# Nanobody mutations against a Terriglobia plasmid stabilization system protein

The target is a plasmid stabilization system protein from Terriglobia.

Target sequence: MKIEFLPRAEGDIIRQFRYYLVEQEAPMTAMRFREAVIESVKHLQPHPPIGSLFPGSIPGLRSWPVKGFEMIRIYYFEAPGCLRVVRVLHGKREVRRILKWEE

Starting nanobody, numbered sequentially rather than by an antibody scheme: QVQLVESGGGLVQAGGSLRLSCAASGFTVIKYIMAWYRQAPGKEREWVAAITEGGGETKYADSVKGRFTISRDNAKNTVYLQMNSLKPEDTAVYYCYVVSTNDYWGQGTQVTVSA

Structure prediction before any mutation:
């Protein structure tokens, strides 16, 4: 099964990495965060349905916390032969705000 | 296809300087956080410097602050590491890295600083 990070998910990861690197002056935390995202998605890869269903406009969307950074969640769905990461977002309020345009 | 090609390493005496280059293809360097890492024999790979996307804010590991400068040339899609006042402790393989969802590393370039 392939892993695909959609462009918005990659942007989310880069923005959070920059926050740790620049604003918190914590380059080792930034690196740990990026690795934790990748490891968490690899953990989902053999068993995608273990993530919680996230009800909304994207059918089959699930979420899973980033290990060691549990306030940040991976939003993903399974496609044929592929696990697609749609977003990587901090807090449920941010997700609801972003998704309200989709009804 | 993403590729990173490092060059500019070599043997230099303590106090000397080297400039490393990282030529990138398959993506645009200004759009990403670019970093240099290094790995000495028997040690874990360690972060050295980073330059942020867009405006290009730079950050450095404490061990290299004031001696190393990361920069980029957007027209050449290339990132540089200027290393001054080199010490034997700087001896390592230096890797260019793009912060992304994939593990794209260059092949590395050896820097050896003799006493």
């Amino acid at each position: 099964m392939k892993i695909e990070f959609l462009p918005r998910a990659e942007g989310d990861i880069i923005r959070q990495f920059r926050y740790y690197l620049v604003e918190q002056e914590a380059p080792m935390t930034a690196m740990r965060f990026r690795e934790a995202v990748i490891e968490s998605v690899k953990h989902l890869q053999p068993h995608p349905p273990i993530g919680s269903l996230f009800p909304g406009s994207i059918p089959g969307l699930r979420s899973w916390p980033v290990k060691g950074f549990e306030m940040i969640r991976i939003y993903y769905f399974e496609a044929p032969g592929c696990l697609r990461v749609v977003r990587v977002l901090h807090g449920k309020r941010e997700v609801r705000r972003i998704l309200k345009w989709e009804e | 296809q993403v590729q990173l090609v490092e060059s500019g390493g070599g043997l230099v005496q303590a106090g000397g300087s080297l400039r490393l280059s990282c030529a990138a293809s398959g993506f645009t360097v200004i759009k990403y956080i670019m970093a240099w890492y290094r790995q000495a024999p028997g040690k874990e790979r360690e972060w050295v410097a980073a330059i942020t996307e867009g405006g290009g804010e730079t950050k450095y590991a404490d061990s290299v602050k004031g001696r190393f400068t990361i920069s980029r040339d957007n027209a050449k899609n290339t990132v540089y590491l200027q290393m001054n006042s080199l010490k034997p402790e700087d001896t390592a393989v230096y890797y260019c890295y793009v912060v992304s969802t994939n593990d794209y590393w260059g092949q590395g370039t050896q820097v050896t600083v003799s006493a």

Every structure and every judgment of binding below comes from computation, not from experiment.

## CDR1, CDR2 and the helical face

The first mutant is E57L+K59R, in the nanobody's CDR2. Glu57 rests on target Val22, while Lys59 touches target Leu21 and Val22 and forms a salt bridge with Glu25. Predicted affinity is essentially unchanged, and the starting design is retained. Leu57 still meets Val22, and Arg59 trades the salt bridge for hydrogen bonds to the backbone of Leu21 and Val22. Nanobody Tyr32 and Ile33 lose contact with target Ile14, so gains and losses may cancel.

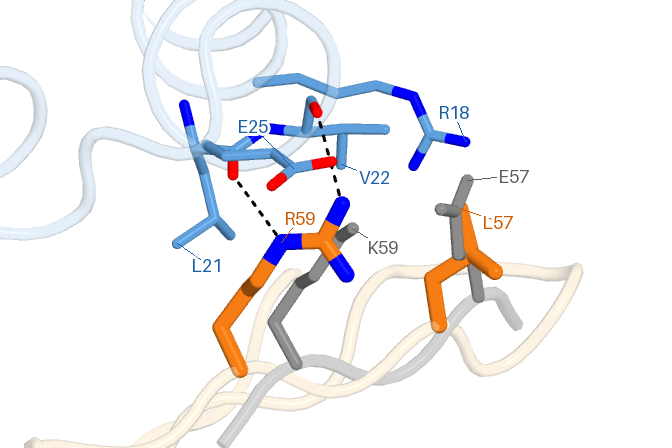
E57L+K59R near target Arg18, Leu21, Val22 and Glu25, with old side chains in gray, new ones in orange and target residues in blue. Only one of the repeated predictions is pictured each time, with dashes for its possible hydrogen bonds; the text follows the consensus of the predictions, so the two can differ.

Y32R+T101I alters CDR1 and CDR3. Tyr32 hydrogen-bonds to target Glu10 and lies against Ile14; Thr101 contacts target Phe5 and Glu10 and also hydrogen-bonds to the latter. This mutant is expected to be a weaker binder. Arg32 only grazes Glu10, while Ile101 reaches Ile13 and makes a backbone hydrogen bond to Arg34. Those additions may not repay the lost hydrogen bonds to Glu10.

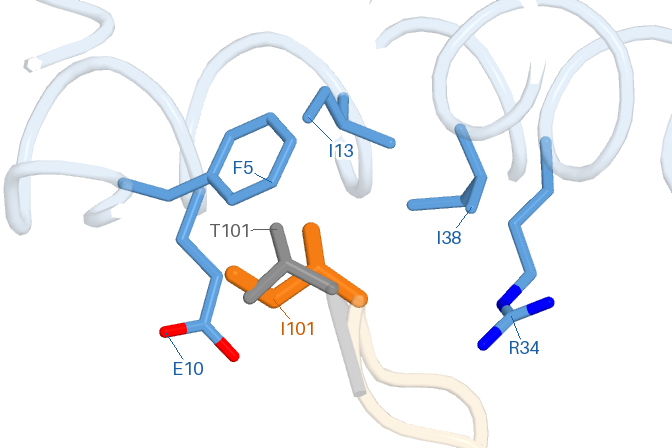
T101I beside target Phe5, Glu10, Ile13 and Arg34.

Y32F+A50T removes the Tyr32 hydroxyl, a partner of target Glu10, and enlarges CDR2 Ala50, which sits against target Leu21. The calculation disfavors the pair. Phe32 has no consistent target contact, Thr50 remains on Leu21, and the backbone hydrogen bond from nanobody Thr101 to Glu10 disappears. Looser attachment around Glu10 or crowding at Leu21 could be responsible.

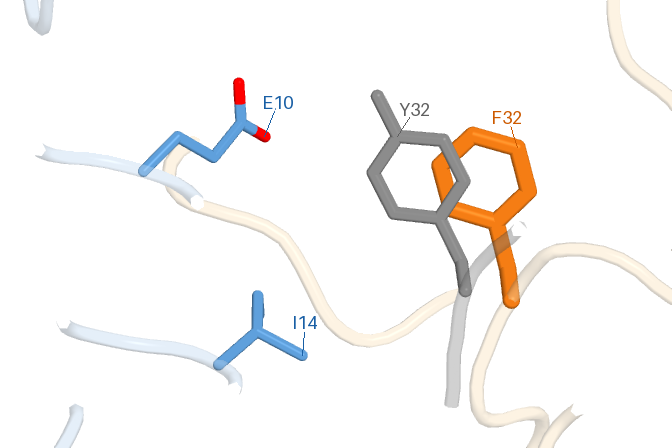
Y32F with target Glu10 and Ile14.

Y32K+E53F again replaces the tyrosine facing target Glu10 and Ile14, along with CDR2 Glu53, which forms a salt bridge with target Arg18. Predicted affinity is higher, and this becomes the best design so far. Lys32 hardly engages Glu10, but Phe53 covers both Ile14 and Arg18. An aromatic ring suits a branched hydrocarbon next to an arginine's long stem and flat charged tip, and it may take over the packing that Tyr32 supplied. Neither mutation is tested alone, so the credit cannot be divided.

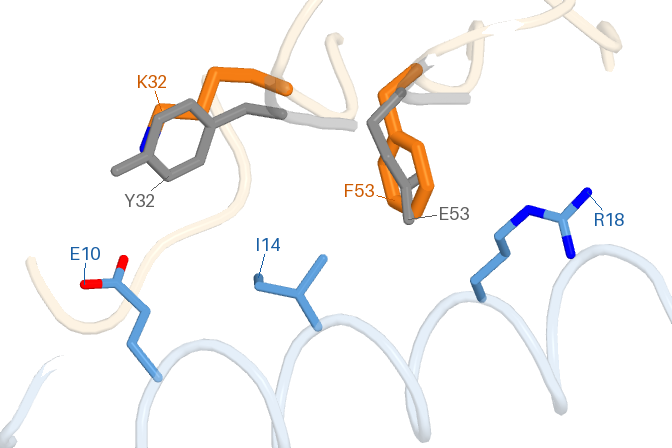
Y32K+E53F near target Glu10, Ile14 and Arg18.

## CDR3 and the hydrophobic center

With Lys32 and Phe53 carried forward, I33L+T101E changes CDR1 Ile33, which nestles against target Ile14, Phe17 and Arg18, and Thr101, which touches target Phe5 and Glu10. Predicted affinity is much lower. The complex has no reliable model, so new contacts cannot be described. Glutamate would bring a like charge close to Glu10, and leucine's different branching may fit the hydrophobic patch less well.

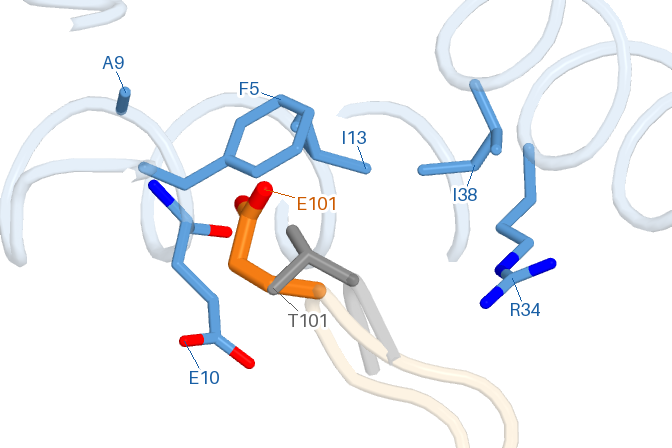
T101E, laid onto the earlier design's pose, among target Phe5, Glu10, Ile13 and Arg34.

I33G+D103A removes the side chain lying on target Ile14, Phe17 and Arg18, and truncates CDR3 Asp103, which pairs with target Arg34 near the acidic Glu35. The mutant is strongly disfavored by the calculation and finds no dependable binding position. Glycine would leave a hydrophobic gap and alanine cannot form a salt bridge; either might be enough.

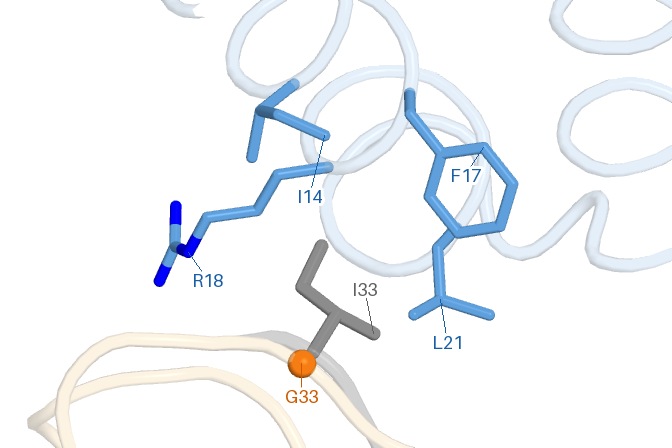
I33G, laid onto the earlier design's pose, facing target Ile14, Phe17, Arg18 and Leu21.

In S100T+T101I, both mutations add bulk to CDR3, where the Ser100 backbone hydrogen-bonds to target Arg34 and Thr101 lies on target Phe5 and Glu10. A far weaker binder is expected. Thr100 keeps its hydrogen bond, and Ile101 again adds contact with Ile13 and a backbone bond to Arg34. The contacts do not explain the drop, though larger branched side chains might strain the loop.

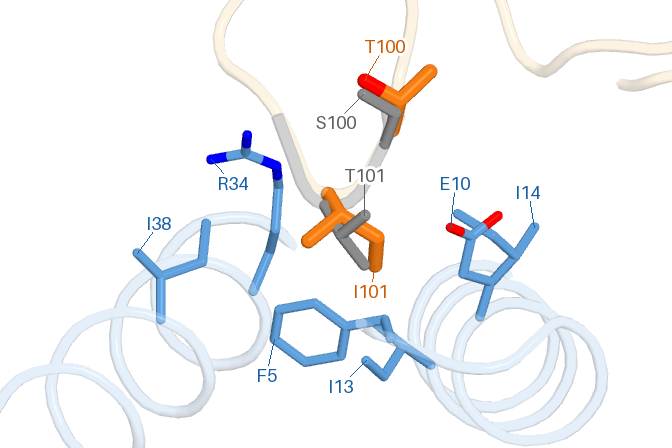
S100T+T101I near target Phe5, Glu10, Ile13, Ile14 and Arg34.

N102S+D103Y changes two CDR3 residues that hold target Arg34, Asn102 through its backbone and Asp103 through its charge. Predicted affinity falls sharply. Ser102 preserves the backbone bond, while Tyr103 lies against Arg34 and hydrogen-bonds to target Glu35. Nanobody Lys32 and Lys59 gain salt bridges to target Glu10 and Glu25, but these apparently do not compensate, and the lost charge pair with Arg34 is a likely cost.

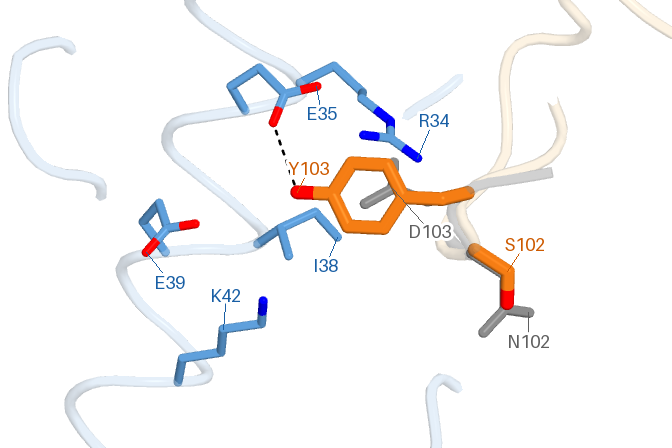
N102S+D103Y beside target Arg34, Glu35 and Ile38.

V99W+T101I enlarges CDR3 Val99, which contacts target Ile14 and Phe17, and Thr101, next to target Phe5 and Glu10. The calculation heavily disfavors this mutant, and its placement is uncertain. Tryptophan may be too large for the space valine fills, although Ile101 also appears in the disfavored mutants Y32R+T101I and S100T+T101I.

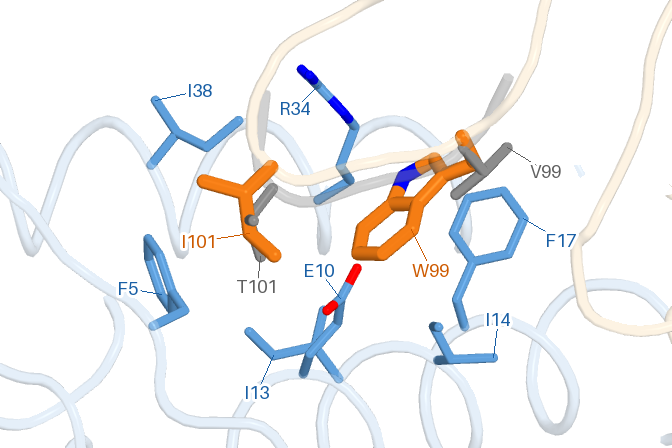
V99W+T101I among target Phe5, Glu10, Ile14, Phe17 and Arg34.

Y97L+S100D replaces two more CDR3 partners of target Arg34: Tyr97 hydrogen-bonds to it, as does the Ser100 backbone. The mutant is expected to be a much weaker binder, with no trustworthy model of the complex. Leucine lacks tyrosine's hydroxyl, and aspartate may disturb the loop or be repelled by target Glu10.

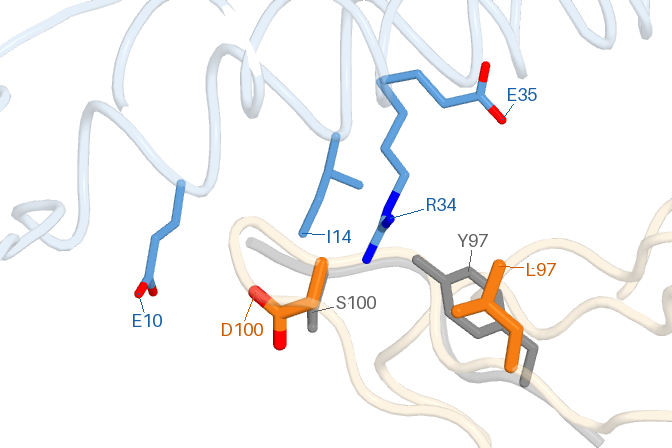
Y97L+S100D near target Glu10, Ile14, Arg34 and Glu35.

I33V+T52L shortens Ile33, on target Ile14, Phe17 and Arg18, and enlarges CDR2 Thr52, which only brushes target Arg18, Leu21 and Val22. Predicted affinity is far lower, and no clear binding mode emerges. Valine may underfill the hydrophobic patch, while leucine may need more room than Thr52's light contacts suggest is available.

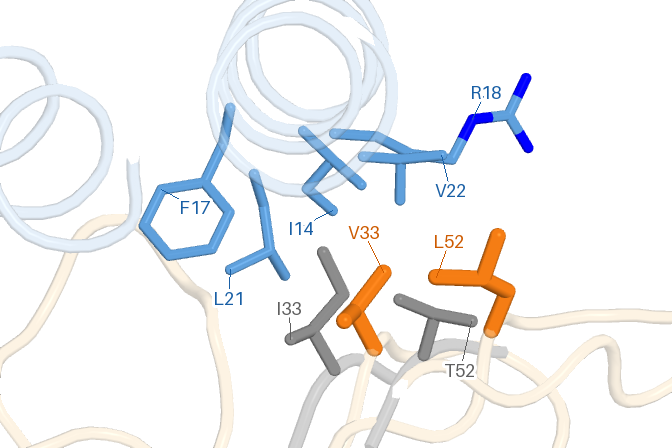
I33V+T52L facing target Ile14, Phe17, Arg18, Leu21 and Val22.

I33L+S100V revisits the isoleucine on target Ile14, Phe17 and Arg18, this time with the serine whose backbone binds target Arg34. It is strongly disfavored, and the calculation cannot place it with confidence. Leucine, valine and glycine at position 33 all share this result, suggesting that isoleucine's shape matters. However, each has a partner mutation, and every replacement of Ser100 also accompanies a large predicted loss.

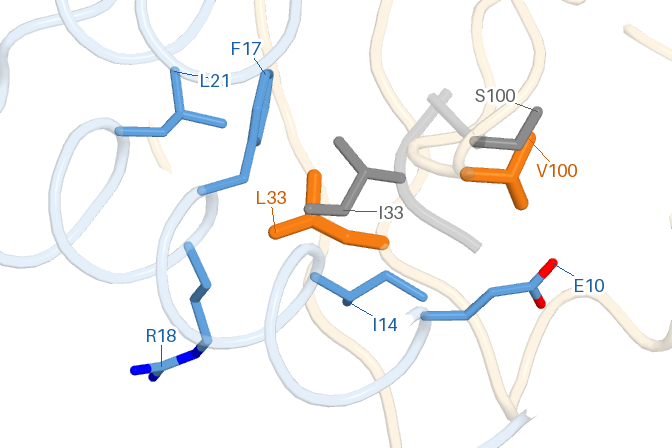
I33L+S100V near target Glu10, Ile14, Phe17 and Arg18.

T52H+D103N puts a ring where Thr52 skims target Arg18, Leu21 and Val22, and neutralizes the Asp103 partner of target Arg34. A much weaker binder is expected, again without a credible docked structure. Asparagine keeps aspartate's shape, which points to a role for the charge, but crowding by histidine is an equally possible cause.

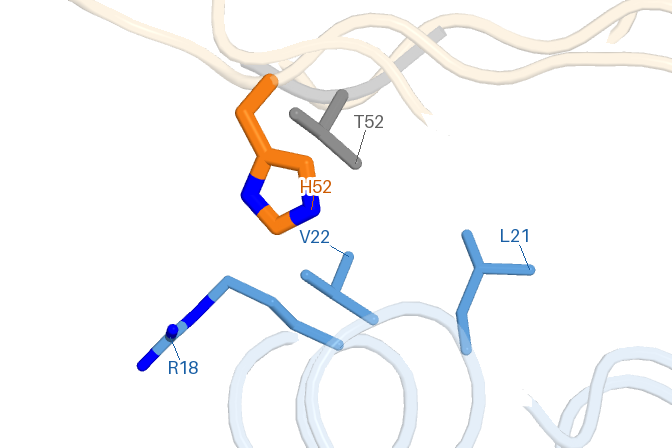
T52H beside target Arg18, Leu21 and Val22.

## CDR2 at the helix end and its neighboring positions

F53Y+K59R adds a hydroxyl to the ring on target Ile14 and Arg18, and replaces Lys59, which in this background touches target Leu21. The calculation favors the mutant, making it the best design so far. Tyr53 keeps the ring's contacts, and nanobody Thr52 now settles against Arg18. Arg59 lies on Leu21 and Val22 and hydrogen-bonds to their backbone, plausibly because carbonyls near a helix end are free to accept bonds from its guanidinium group. The same bonds form in E57L+K59R without a predicted gain, so the benefit cannot be assigned to arginine alone.

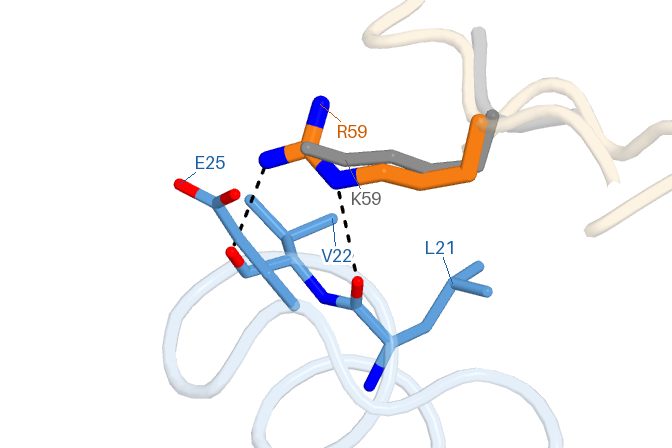
K59R with target Leu21, Val22 and Glu25.

Built on Lys32, Tyr53 and Arg59, E57Q+R59E neutralizes Glu57, on target Val22, and reverses the charge of the residue bonded to the target backbone at Leu21 and Val22. Predicted affinity drops steeply, and the modelled complex is unreliable. Glutamate cannot donate hydrogen bonds to backbone carbonyls and would sit near target Glu25, making it the likelier cause.

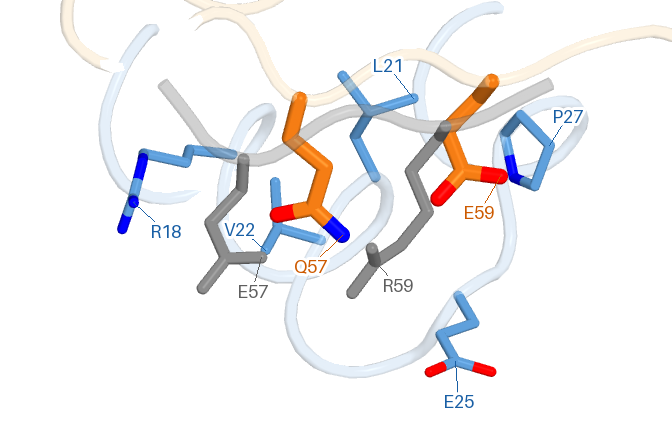
E57Q+R59E near target Leu21, Val22 and Glu25.

T52V+V99A removes the hydroxyl of Thr52, against target Arg18, and trims Val99, against target Phe17. This mutant is expected to be a far weaker binder. Val52 and Ala99 keep those same partners, so the contacts alone do not account for the size of the loss. Alanine may cover Phe17 less fully, or the threonine hydroxyl may help shape CDR2.

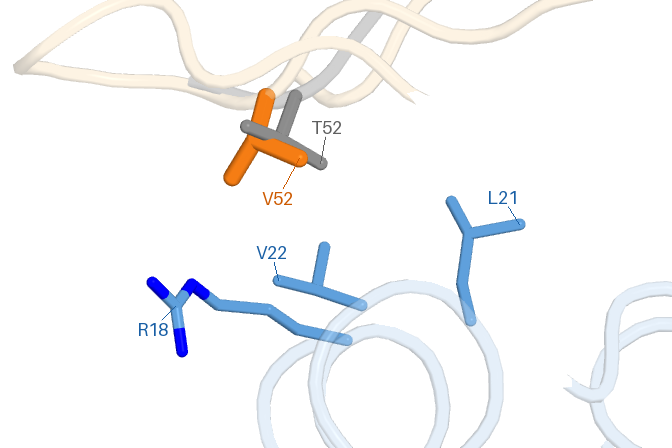
T52V beside target Arg18, Leu21 and Val22.

R59H+T101N changes opposite ends of the interface: Arg59 binds target Leu21 and Val22, and Thr101 touches target Phe5 and Glu10. The pair is heavily disfavored by the calculation and yields no convincing arrangement. Histidine probably lacks the reach for arginine's backbone bonds, and asparagine lacks threonine's methyl group and branching.

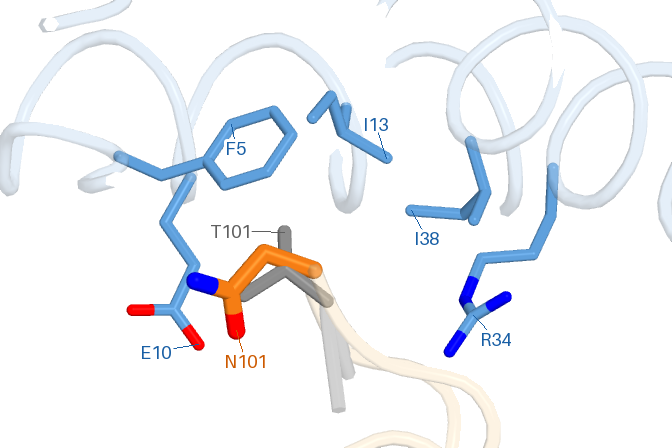
T101N among target Phe5, Glu10, Ile13 and Arg34.

Y53D+N102R replaces the ring on target Ile14 and Arg18 and the asparagine whose backbone binds target Arg34. Predicted affinity is about the same, so the best design so far stands. Asp53 forms a salt bridge with Arg18, which may offset the lost ring contacts and the loss of nanobody Ile33 on Ile14 and Thr52 on Arg18. Arg102 retains the backbone bond, which does not require a particular side chain.

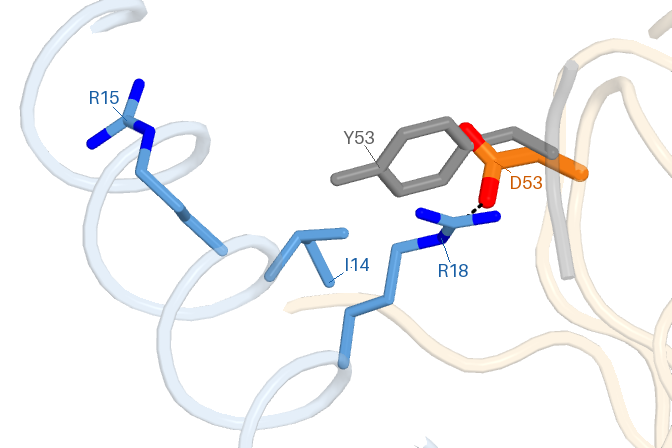
Y53D near target Ile14, Arg15 and Arg18.

## The complete interface

The best design overall is Y32K+E53Y+K59R relative to the start. Its predicted affinity is much higher than that of the starting nanobody, and its interface is modelled with confidence.

Final nanobody sequence: QVQLVESGGGLVQAGGSLRLSCAASGFTVIKKIMAWYRQAPGKEREWVAAITYGGGETRYADSVKGRFTISRDNAKNTVYLQMNSLKPEDTAVYYCYVVSTNDYWGQGTQVTVSA

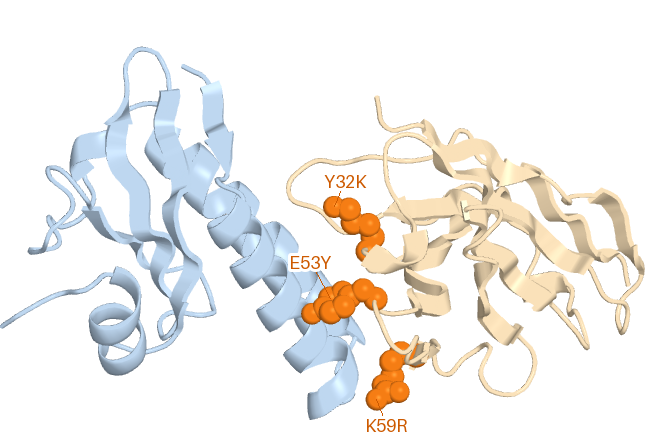
The final complex, with the target in pale blue, the nanobody in pale orange and side chains that differ from the start as orange spheres.

Because every mutant combines two changes, preferences at single positions remain inferences. The predictions favor closely fitted nonpolar side chains at the center: Ile33 on target Ile14, Phe17 and Arg18, and Val99 on target Phe17. Nanobody Ala50 on target Leu21 and framework Trp47 on target Pro27 and Met31 extend this surface.

Along the helix, the calculation favors an aromatic residue at nanobody position 53 over target Ile14 and Arg18, although aspartate performs comparably when accompanied by Arg102. At position 59 it favors a long, positive hydrogen-bond donor, with arginine reaching the target backbone at Leu21 and Val22. Lys32 belongs to the favored combination despite making little contact, and position 57 tolerates leucine alongside Arg59.

Target Arg34 anchors CDR3 through the Asp103 salt bridge and the backbones of Ser100 and Asn102, while Thr101 sits on target Phe5 and Glu10. The predictions favor keeping the negative charge at 103 and the small hydroxyl-bearing residues at 52, 100 and 101. They argue against reshaping Ile33, resizing Val99, and placing acidic side chains at 59 or 101, near target Glu25 and Glu10.